Interviewer: The target is a DUF4383 domain-containing protein from bacteria.

Target sequence: MTSSKTFALVGGAAMLGMGIASFVPQLSVAPRKAGLPRLDIETSYGKFLGVFPLNVFNKVALTVFGAAGIAVSQLESERPAMLYARAVAFAMGPLAVLGAIPRTRTLFGKWPLFGAEVVAHGAFAAAGAVTGFRGNGVRQRARR

Starting binder sequence: DERRKYEEKEDEVVEDLDDETMEERDELMEELRKALKKFKKSDDDDDDDRDKLIKKIQKNFFKLLVIEFKVLVILIIIFLKFKKEKKKEKS

Here is the predicted structure of the unmutated complex.
Amino acid sequence: MTSSKTFALVGGAAMLGMGIASFVPQLSVAPRKAGLPRLDIETSYGKFLGVFPLNVFNKVALTVFGAAGIAVSQLESERPAMLYARAVAFAMGPLAVLGAIPRTRTLFGKWPLFGAEVVAHGAFAAAGAVTGFRGNGVRQRARR
Amino acid sequence: DERRKYEEKEDEVVEDLDDETMEERDELMEELRKALKKFKKSDDDDDDDRDKLIKKIQKNFFKLLVIEFKVLVILIIIFLKFKKEKKKEKS
């Protein structure tokens, strides 16, 4: 299994598992108890496992990123997994940057990007960038 | 041989997606780089100018996020297409 497919499978499974589990209300601390800031959209909003501030946008995104990762890991070619890893890098890198900036940590007041989300987005973005661009694509093109 | 056949089909289907997406990303990343440099160089004594830059940065990041979400959905669709194709060939 290539490094891109491994990232897609492992990262995808982690994100899908978290995405599905995050909809179980017993696993989240209520936003007022957790001291979370107010948002314009507080649907399903809470601090998952007492760590991750998530609302419905985070939870849907986790599920979609998770499903896509598992899906591309099952294809025969490595290119779909490379595209997935690149998409993770280009999506989660900006999200980590926005979360680290005080004025943008709740994108348009709707999306919690702060706290542990900065670290999670940054880690996944770094892994996606490494696996998506590490020269696997260059070596594959050179062999064509 | 059967694996190579599907590898080639999968590569063909994603080729246009890869090229088109990279062009859109490159345009947005250049705009973001310029906006972030302006923000880094801006003085703190003009909060209105910094607010405009932050909103521009957020808008461009949101556009990039929409692009990536489309890629993810398309990749899921491609997976489902080839899963069905493999199932038909087995029957």
């Amino acid at each position: 299994m290539t490094s891109s497919k491994t990232f897609a499978l492992v990262g995808g499974a982690a994100m899908l598992g978290m995405g599905i589990a995050s909809f179980v209300p017993q696993l989240s601390v209520a936003p007022r108890k957790a001291g979370l800031p107010r948002l314009d959209i507080e649907t399903s909003y809470g601090k998952f496992l007492g760590v991750f501030p998530l609302n419905v946008f985070n939870k849907v995104a986790l599920t979609v990123f998770g499903a896509a990762g598992i899906a591309v890991s099952q294809l025969e070619s490595e290119r779909p997994a490379m595209l997935y890893a690149r998409a993770v890098a280009f999506a989660m890198g900006p999200l980590a940057v926005l979360g680290a900036i005080p004025r943008t940590r709740t994108l348009f007041g709707k999306w919690p990007l702060f706290g542990a989300e900065v670290v999670a987005h940054g880690a996944f973005a770094a892994a996606g960038a490494v696996t998506g661009f590490r020269g696997n694509g260059v070596r594959q093109r050179a062999r064509r | 041989d059967e694996r190579r056949k599907y590898e080639e089909k999968e590569d063909e289907v994603v080729e246009d997606l890869d090229d088109e997406t990279m062009e859109e990303r490159d345009e947005l990343m250049e705009e973001l780089r310029k906006a972030l440099k302006k923000f880094k160089k801006s003085d703190d004594d003009d909060d209105d100018d910094r607010d405009k830059l932050i909103k521009k940065i957020q808008k461009n990041f949101f556009k990039l996020l929409v692009i990536e979400f489309k890629v993810l959905v398309i990749l899921i669709i491609i997976f489902l297409k080839f899963k069905k194709e493999k199932k038909k060939e087995k029957s």

Every structure and every change in binding discussed here is computed by a model that scores predicted interfaces; none of it is measured. The first trial is D26Y + I54L + I78Y. What do the old residues do?

Designer: D26, on the binder's helix 1, has no steady contact. On helix 2, I54 packs against the target's R103, and I78 only grazes the target's L75. With all three replacements, predicted binding is reduced, so the parent stays. L54 still packs on R103, while Y26 and Y78 find no steady partner. Binder F62 also loses the target's F108. That loss may contribute, but the trial can't say which replacement matters.

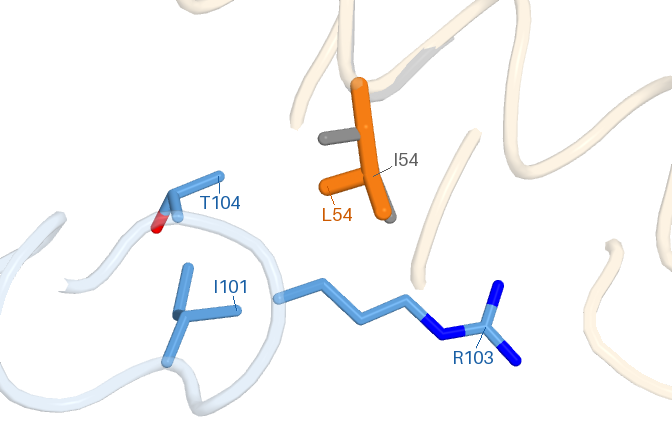
Replacement I54L near the target's I101, R103 and T104, with the old side chain gray, the new one orange and target residues blue. Dashes in these pictures mark polar contacts in a single prediction; only those that persist from model to model count as bonds in the text.

Interviewer: Next is E7D + L17Y + E68R. What is there before the change?

Designer: On helix 1, E7 lies against the target's E76 and S77, and L17 against its L83. On helix 2, E68 covers the target's A87, F90 and A91. The triple variant is far inferior by the score, and the parent is kept. The model gives no trustworthy pose, so the new contacts can't be read. Three contact positions change at once, two of them in size and one in charge, and the blame can't be divided.

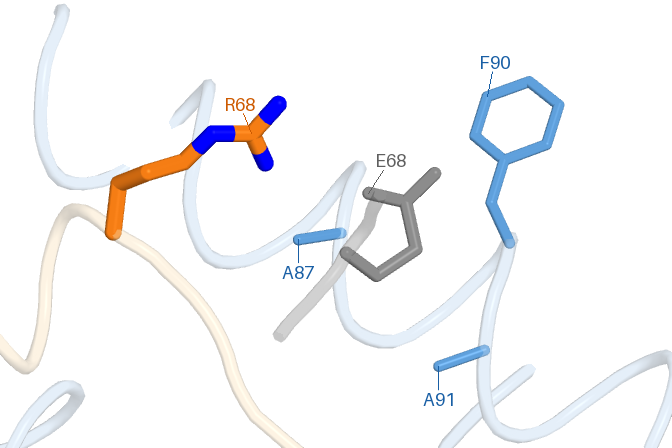
Replacement E68R, laid onto the parent's pose, beside the target's A87, F90 and A91.

Interviewer: Then E10I + E68A + L75F.

Designer: E10, on helix 1, packs on the target's L75, E76 and S77, and its side chain hydrogen-bonds to the backbone of E76 and S77. E68 has the contacts just described. L75, on helix 2, sits among the target's V72, P80, L83 and Y84. Predicted affinity decreases sharply, and the parent is unchanged. Again there is no dependable pose. One likely factor is that isoleucine can't make E10's side-chain hydrogen bonds, though the other two replacements may matter as much.

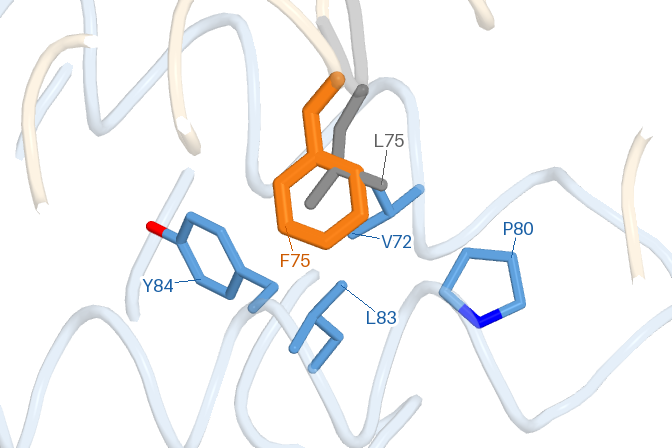
Replacement L75F near the target's V72, P80, L83 and Y84.

Interviewer: What about E7K + L72F?

Designer: E7 packs on the target's E76 and S77. L72, on helix 2, fills a greasy patch made by the target's V64, F65, A68 and Y84. Predicted binding is essentially unchanged, and the pair isn't carried forward. K7 keeps both of E7's contacts. F72 gives up V64 but reaches A87 and V88. The likely reason is that a larger nonpolar side chain still suits a nonpolar patch.

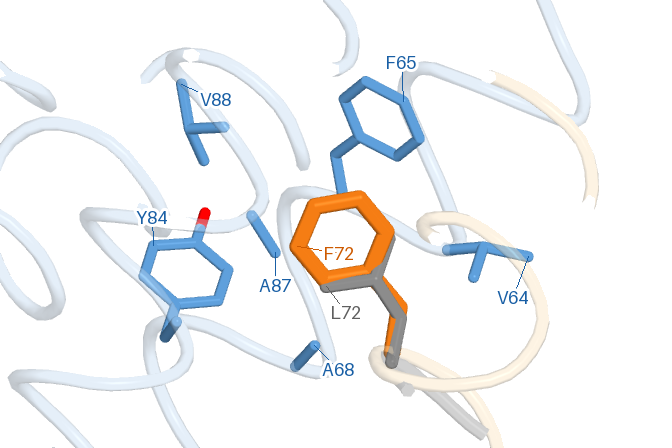
Replacement L72F among the target's V64, F65, A68, Y84, A87 and V88.

Interviewer: Now E10F + M29P.

Designer: E10 holds the target's E76 and S77 through packing and hydrogen bonds, and also packs on L75. M29, further along helix 1, just brushes the target's F90. By the score this pair is far inferior, and the parent remains. No reliable pose emerges. Proline disrupts helices, and phenylalanine can't replace E10's hydrogen bonds; either could plausibly explain the drop.

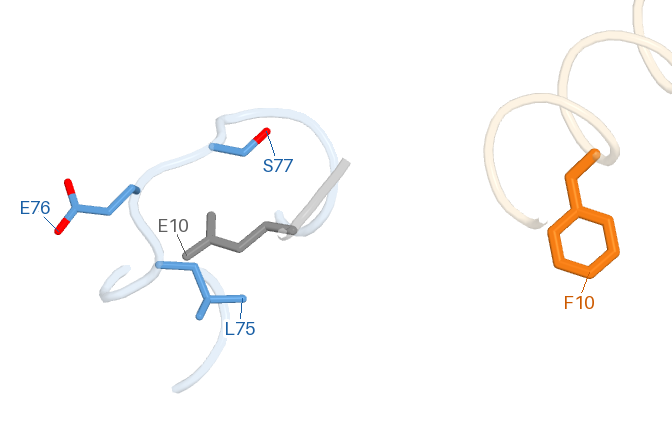
Replacement E10F, laid onto the parent's pose, near the target's L75, E76 and S77.

Interviewer: And F62M + I76V?

Designer: Both are on helix 2. F62 packs on the target's F108, and I76 on its A67 and A68. Predicted binding stays about the same, so the parent is retained. M62 has only light contact with the target's L107 and F108, and V76 keeps A68 but loses A67. Both replacements remain nonpolar, which probably explains why these small losses are tolerated.

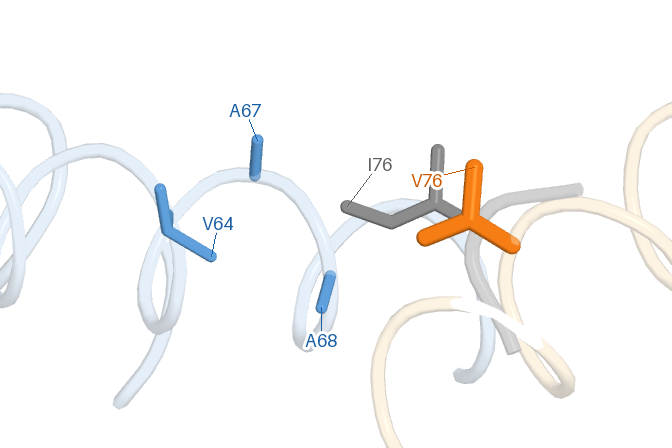
Replacement I76V near the target's V64, A67 and A68.

Interviewer: The next trial is E10I + E68S + F79L.

Designer: E10 and E68 make the contacts already described. F79, near the end of helix 2, packs on the target's A71, Q74 and L75. Predicted binding is greatly reduced, and the parent stands. The model can't place this variant with confidence. Serine is much shorter than glutamate, so lost coverage at position 68 is a reasonable suspicion, alongside the lost hydrogen bonds at position 10.

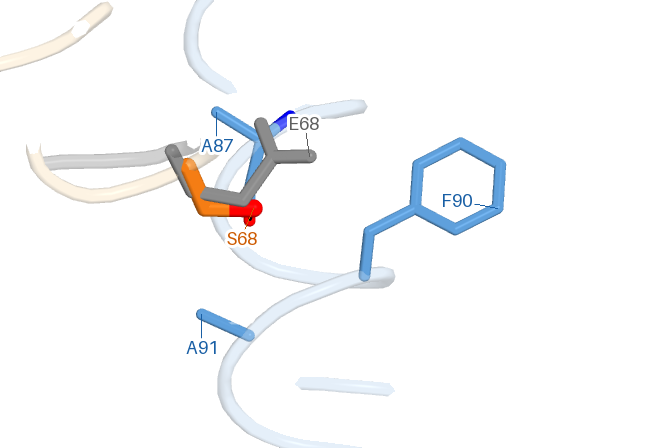
Replacement E68S beside the target's A87, F90 and A91.

Interviewer: How does D11L + F62Y do?

Designer: D11, on helix 1, hydrogen-bonds to the target's S77 and packs on its R79. F62 packs on the target's F108. The variant scores level with the parent, which is kept. L11 still packs on R79 but has no hydrogen bond to S77, and Y62 moves to the target's L107. Elsewhere, binder M22 gains F90 and F133, while I54 loses R103. New nonpolar contacts may be offsetting the lost polar one.

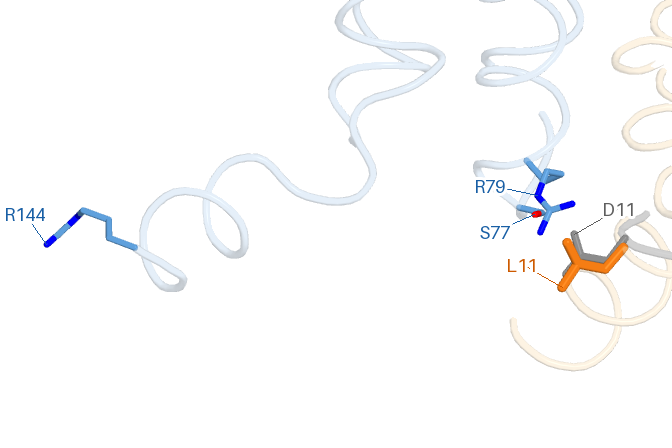
Replacement D11L near the target's S77, R79 and R144.

Interviewer: Then E7F + Q58F.

Designer: E7 rests on the target's E76 and S77. Q58, on helix 2, packs on its T104, L107 and F108. Predicted affinity decreases, and the parent is not replaced. F7 keeps only E76, and F58 keeps only F108. The neighboring E10 also loses L75 and its contacts with E76, and binder R50 now sits near the target's R103, with like charges. Weakened polar contacts around E76 are a likely cause.

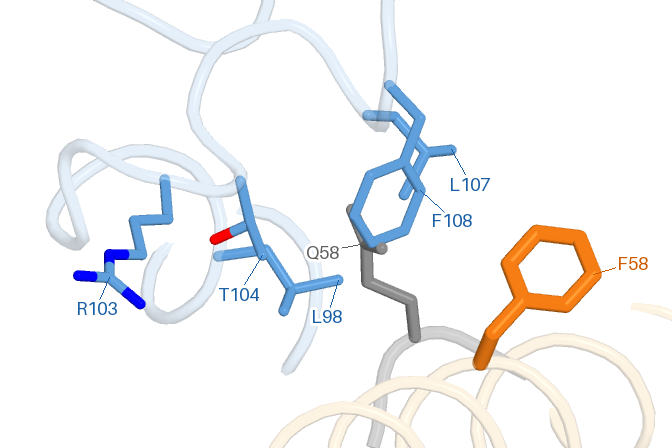
Replacement Q58F near the target's L98, R103, T104, L107 and F108.

Interviewer: What about E10D + R25K, which keeps the charge at both positions?

Designer: E10 makes its packing and hydrogen bonds at the target's L75, E76 and S77; R25, on helix 1, packs on F90. Predicted binding is much reduced, so the parent continues. K25 still packs on F90, but D10 has no steady contact with the target. Aspartate is one carbon shorter than glutamate, so the probable problem is reach rather than charge.

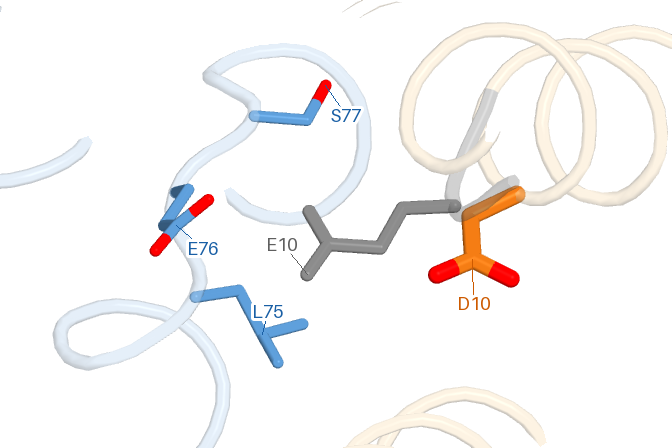
Replacement E10D near the target's L75, E76 and S77.

Interviewer: E10A + D11K + L17F is next.

Designer: All three are on helix 1. E10 binds around the target's E76 and S77, D11 bonds to S77 and packs on R79, and L17 packs on L83. The variant is inferior by the score, and the parent is held. None of the three new residues keeps a steady contact. Alanine is too small and nonpolar to do E10's work, and K11 would bring positive charge toward the positive R79. Those are likely contributors, not separable ones.

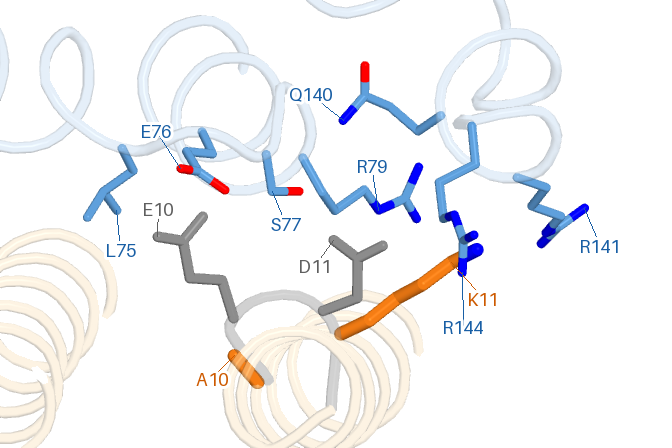
Replacements E10A + D11K near the target's L75, E76, S77, R79, Q140, R141 and R144.

Interviewer: Now E10I + M29E.

Designer: E10's contacts are as before, and M29 only skims the target's F90. Predicted binding is reduced, and the parent stays in place. I10 merely grazes the target's P80, while E29 touches F90 as lightly as M29 did. Binder K86 also loses its salt bridge with the target's E76. The likeliest reason is the loss of polar contacts around E76.

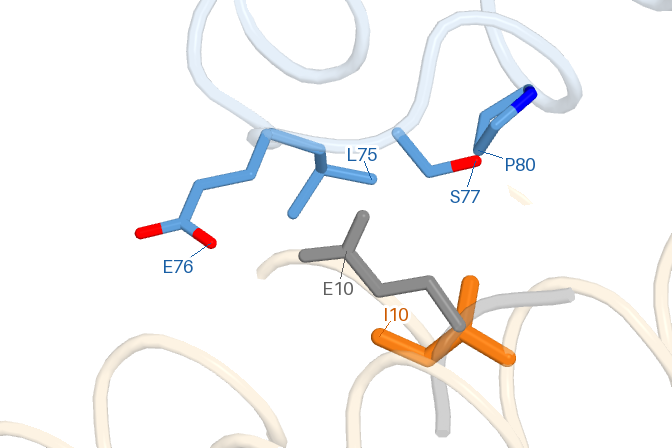
Replacement E10I near the target's L75, E76, S77 and P80.

Interviewer: And E10D + D47S + L72R?

Designer: E10 and L72 both sit in the interface, L72 in the nonpolar patch of V64, F65, A68 and Y84. D47, on helix 2, has no steady contact. Predicted affinity falls steeply, and the parent is untouched. No pose can be trusted here. Arginine puts a charge where the target offers mostly nonpolar surface, a probable penalty on top of the shortened side chain at position 10.

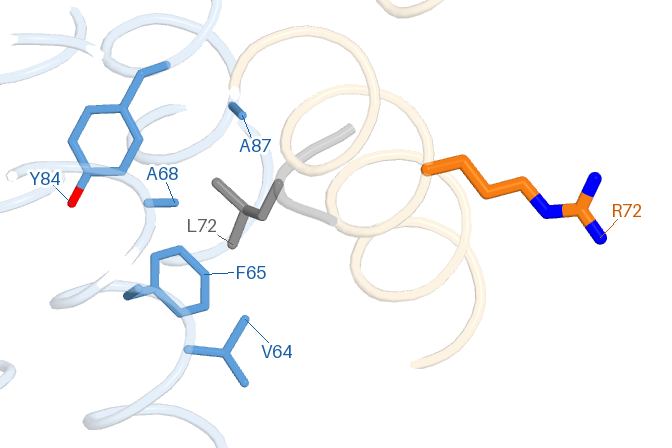
Replacement L72R, laid onto the parent's pose, among the target's V64, F65, A68, Y84 and A87.

Interviewer: The next trial is Y6F + D18E + F61M.

Designer: On helix 1, Y6 packs on the target's E76, while D18 packs on L83 and forms a salt bridge with R86. F61, on helix 2, packs on P94 and L98. Predicted binding is improved, so all three replacements carry forward in a new parent. F6 barely meets E76. E18 keeps R86 and L83 and adds a salt bridge with R79, and M61 adds V97. The longer acid's extra salt bridge may help, but the gain belongs to the trio.

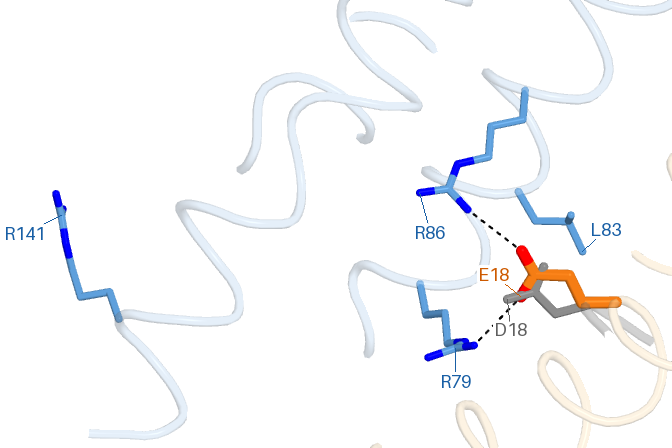
Replacement D18E near the target's R79, L83, R86 and R141.

Interviewer: With that parent, what happens in I54L + E68A?

Designer: I54 packs on the target's R103, and E68 on A87, F90 and A91. The pair is far inferior by the score, and the parent keeps its place. L54 has no steady contact, and A68 retains A87 and A91 but not F90. Binder R3 also loses its salt bridge with the target's E76. Alanine's small size probably explains the lost F90 contact, but the two replacements can't be separated.

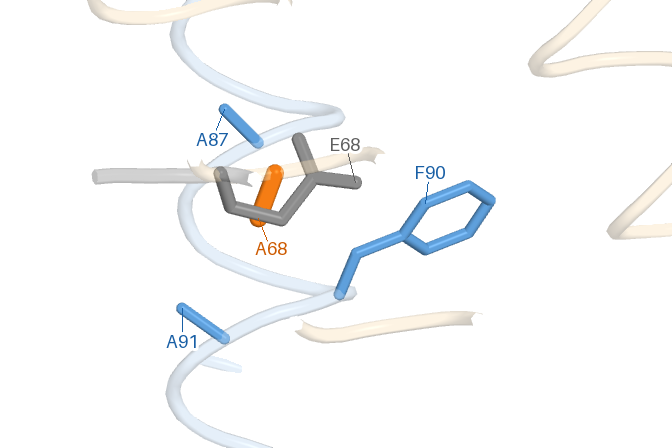
Replacement E68A beside the target's A87, F90 and A91.

Interviewer: Then L65F + I78Y.

Designer: L65, on helix 2, packs on the target's A91, L95 and W111. I78 just touches L75. Predicted binding is superior to the parent's, and both replacements are carried forward. F65 keeps all three contacts and adds the target's own F65. Y78 has no steady contact. The larger aromatic ring filling more of a nonpolar surface is the likely reason, though I78Y comes along with it.

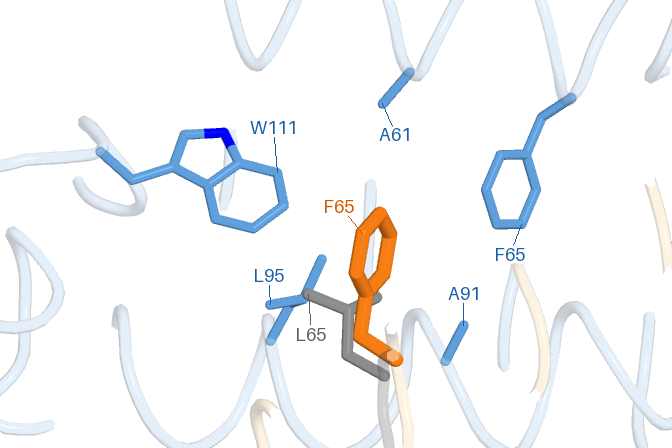
Replacement L65F near the target's A61, F65, A91, L95 and W111.

Interviewer: On this newer parent, E10I + E15K + L72A.

Designer: E10 still hydrogen-bonds at the target's E76 and S77. E15, on helix 1, has a salt bridge with R79 and packs on R143. L72 packs on F65, A68, Y84 and A87. Predicted binding drops by a wide margin, and the parent survives. I10 keeps only L75, K15 barely meets R79, and A72 keeps only F65. Lost polar contacts, a reversed charge and a smaller side chain all plausibly hurt.

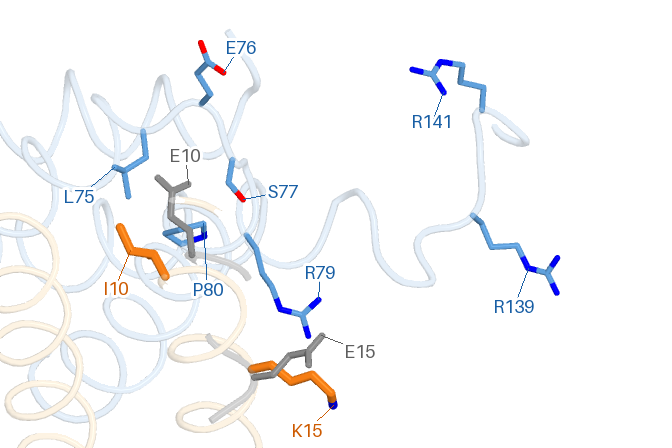
Replacements E10I + E15K near the target's L75, E76, S77, R79, P80, R139 and R141.

Interviewer: What about F6V + K59H?

Designer: F6, on helix 1, barely touches the target's E76, and K59, on helix 2, barely touches F108. Predicted affinity is far lower, and the parent is kept. Neither new residue has a steady contact, and the whole binder shifts, with R3 and E7 leaving E76. Such slight contacts don't explain so large a drop, and the cause of the shift is unclear.

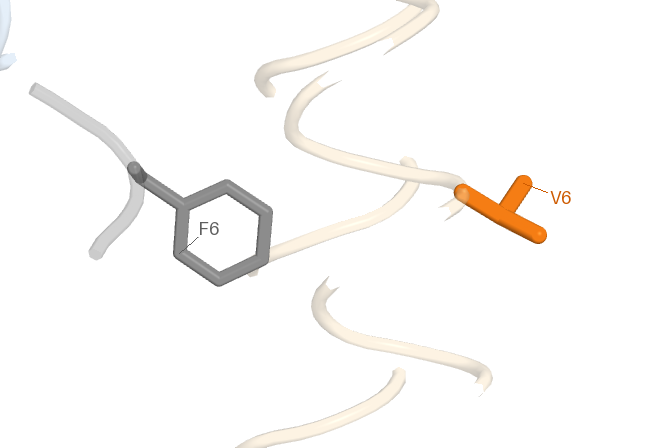
Replacement F6V, with the old binder laid onto the new pose; no target residue is close enough to be drawn.

Interviewer: And E7F + E8L?

Designer: E7 packs on the target's E76 and S77; its helix 1 neighbor E8 has no steady contact. By the score the variant is far inferior, and the parent remains. Neither F7 nor L8 holds the target, the binder shifts again, and E10 loses L75 and its hydrogen bond to E76. Replacing two acids with nonpolar residues may favor a different placement, but that is tentative.

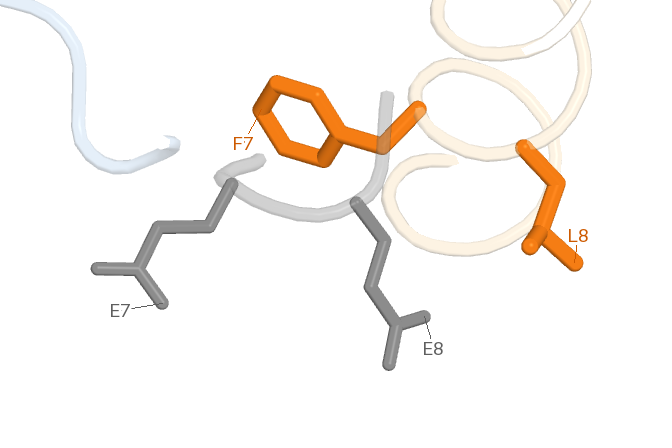
Replacements E7F + E8L, with the old binder laid onto the new pose; no target residue is close enough to be drawn.

Interviewer: That was the last trial. Which design is best overall?

Designer: The parent from L65F + I78Y, which also carries Y6F + D18E + F61M. Its predicted binding is far better than the starting design's.

Final binder sequence: DERRKFEEKEDEVVEDLEDETMEERDELMEELRKALKKFKKSDDDDDDDRDKLIKKIQKNMFKLFVIEFKVLVILIIYFLKFKKEKKKEKS

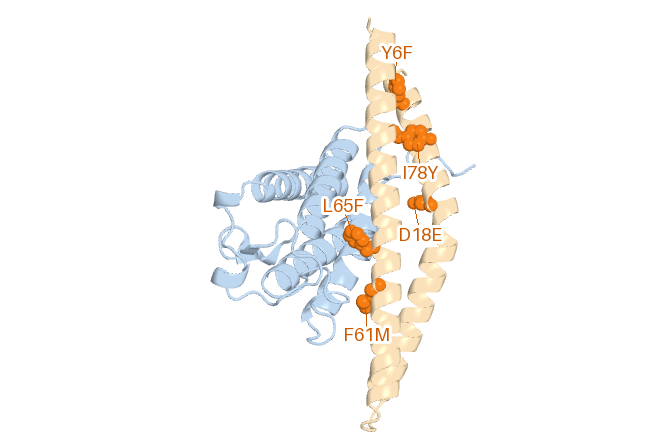
The whole final complex, target pale blue and binder pale orange, with side chains that differ from the start shown as orange spheres.

Interviewer: So what does this target want from a binder?

Designer: The predictions favor two helices with different jobs. Helix 1 is the polar side. Position 10 gives the most consistent signal: isoleucine, phenylalanine, alanine and aspartate all appear only in variants with reduced predicted binding. It seems to want glutamate, with both its acid group and its length, although every test had companions. Acids at 11, 15 and 18 suit the target's R79, and lysine at 11 or 15 appears only in losing sets. D11L, however, is tolerated alongside F62Y. Position 7 accepts lysine in one neutral pair, while both sets with phenylalanine there lose.

Helix 2 is mostly the nonpolar side. Position 72 wants a sizable nonpolar residue: leucine or phenylalanine, not arginine or alanine. Phenylalanine at 65 and methionine at 61 sit in the improved sets, and position 76 tolerates valine. Position 68 is the exception: glutamate covers A87, F90 and A91, and arginine, alanine and serine all come with large predicted losses.

Avoid shortening or neutralizing E10, placing charge or a tiny side chain at 72, and putting proline within helix 1. Keep some doubt throughout, because no replacement was tried alone.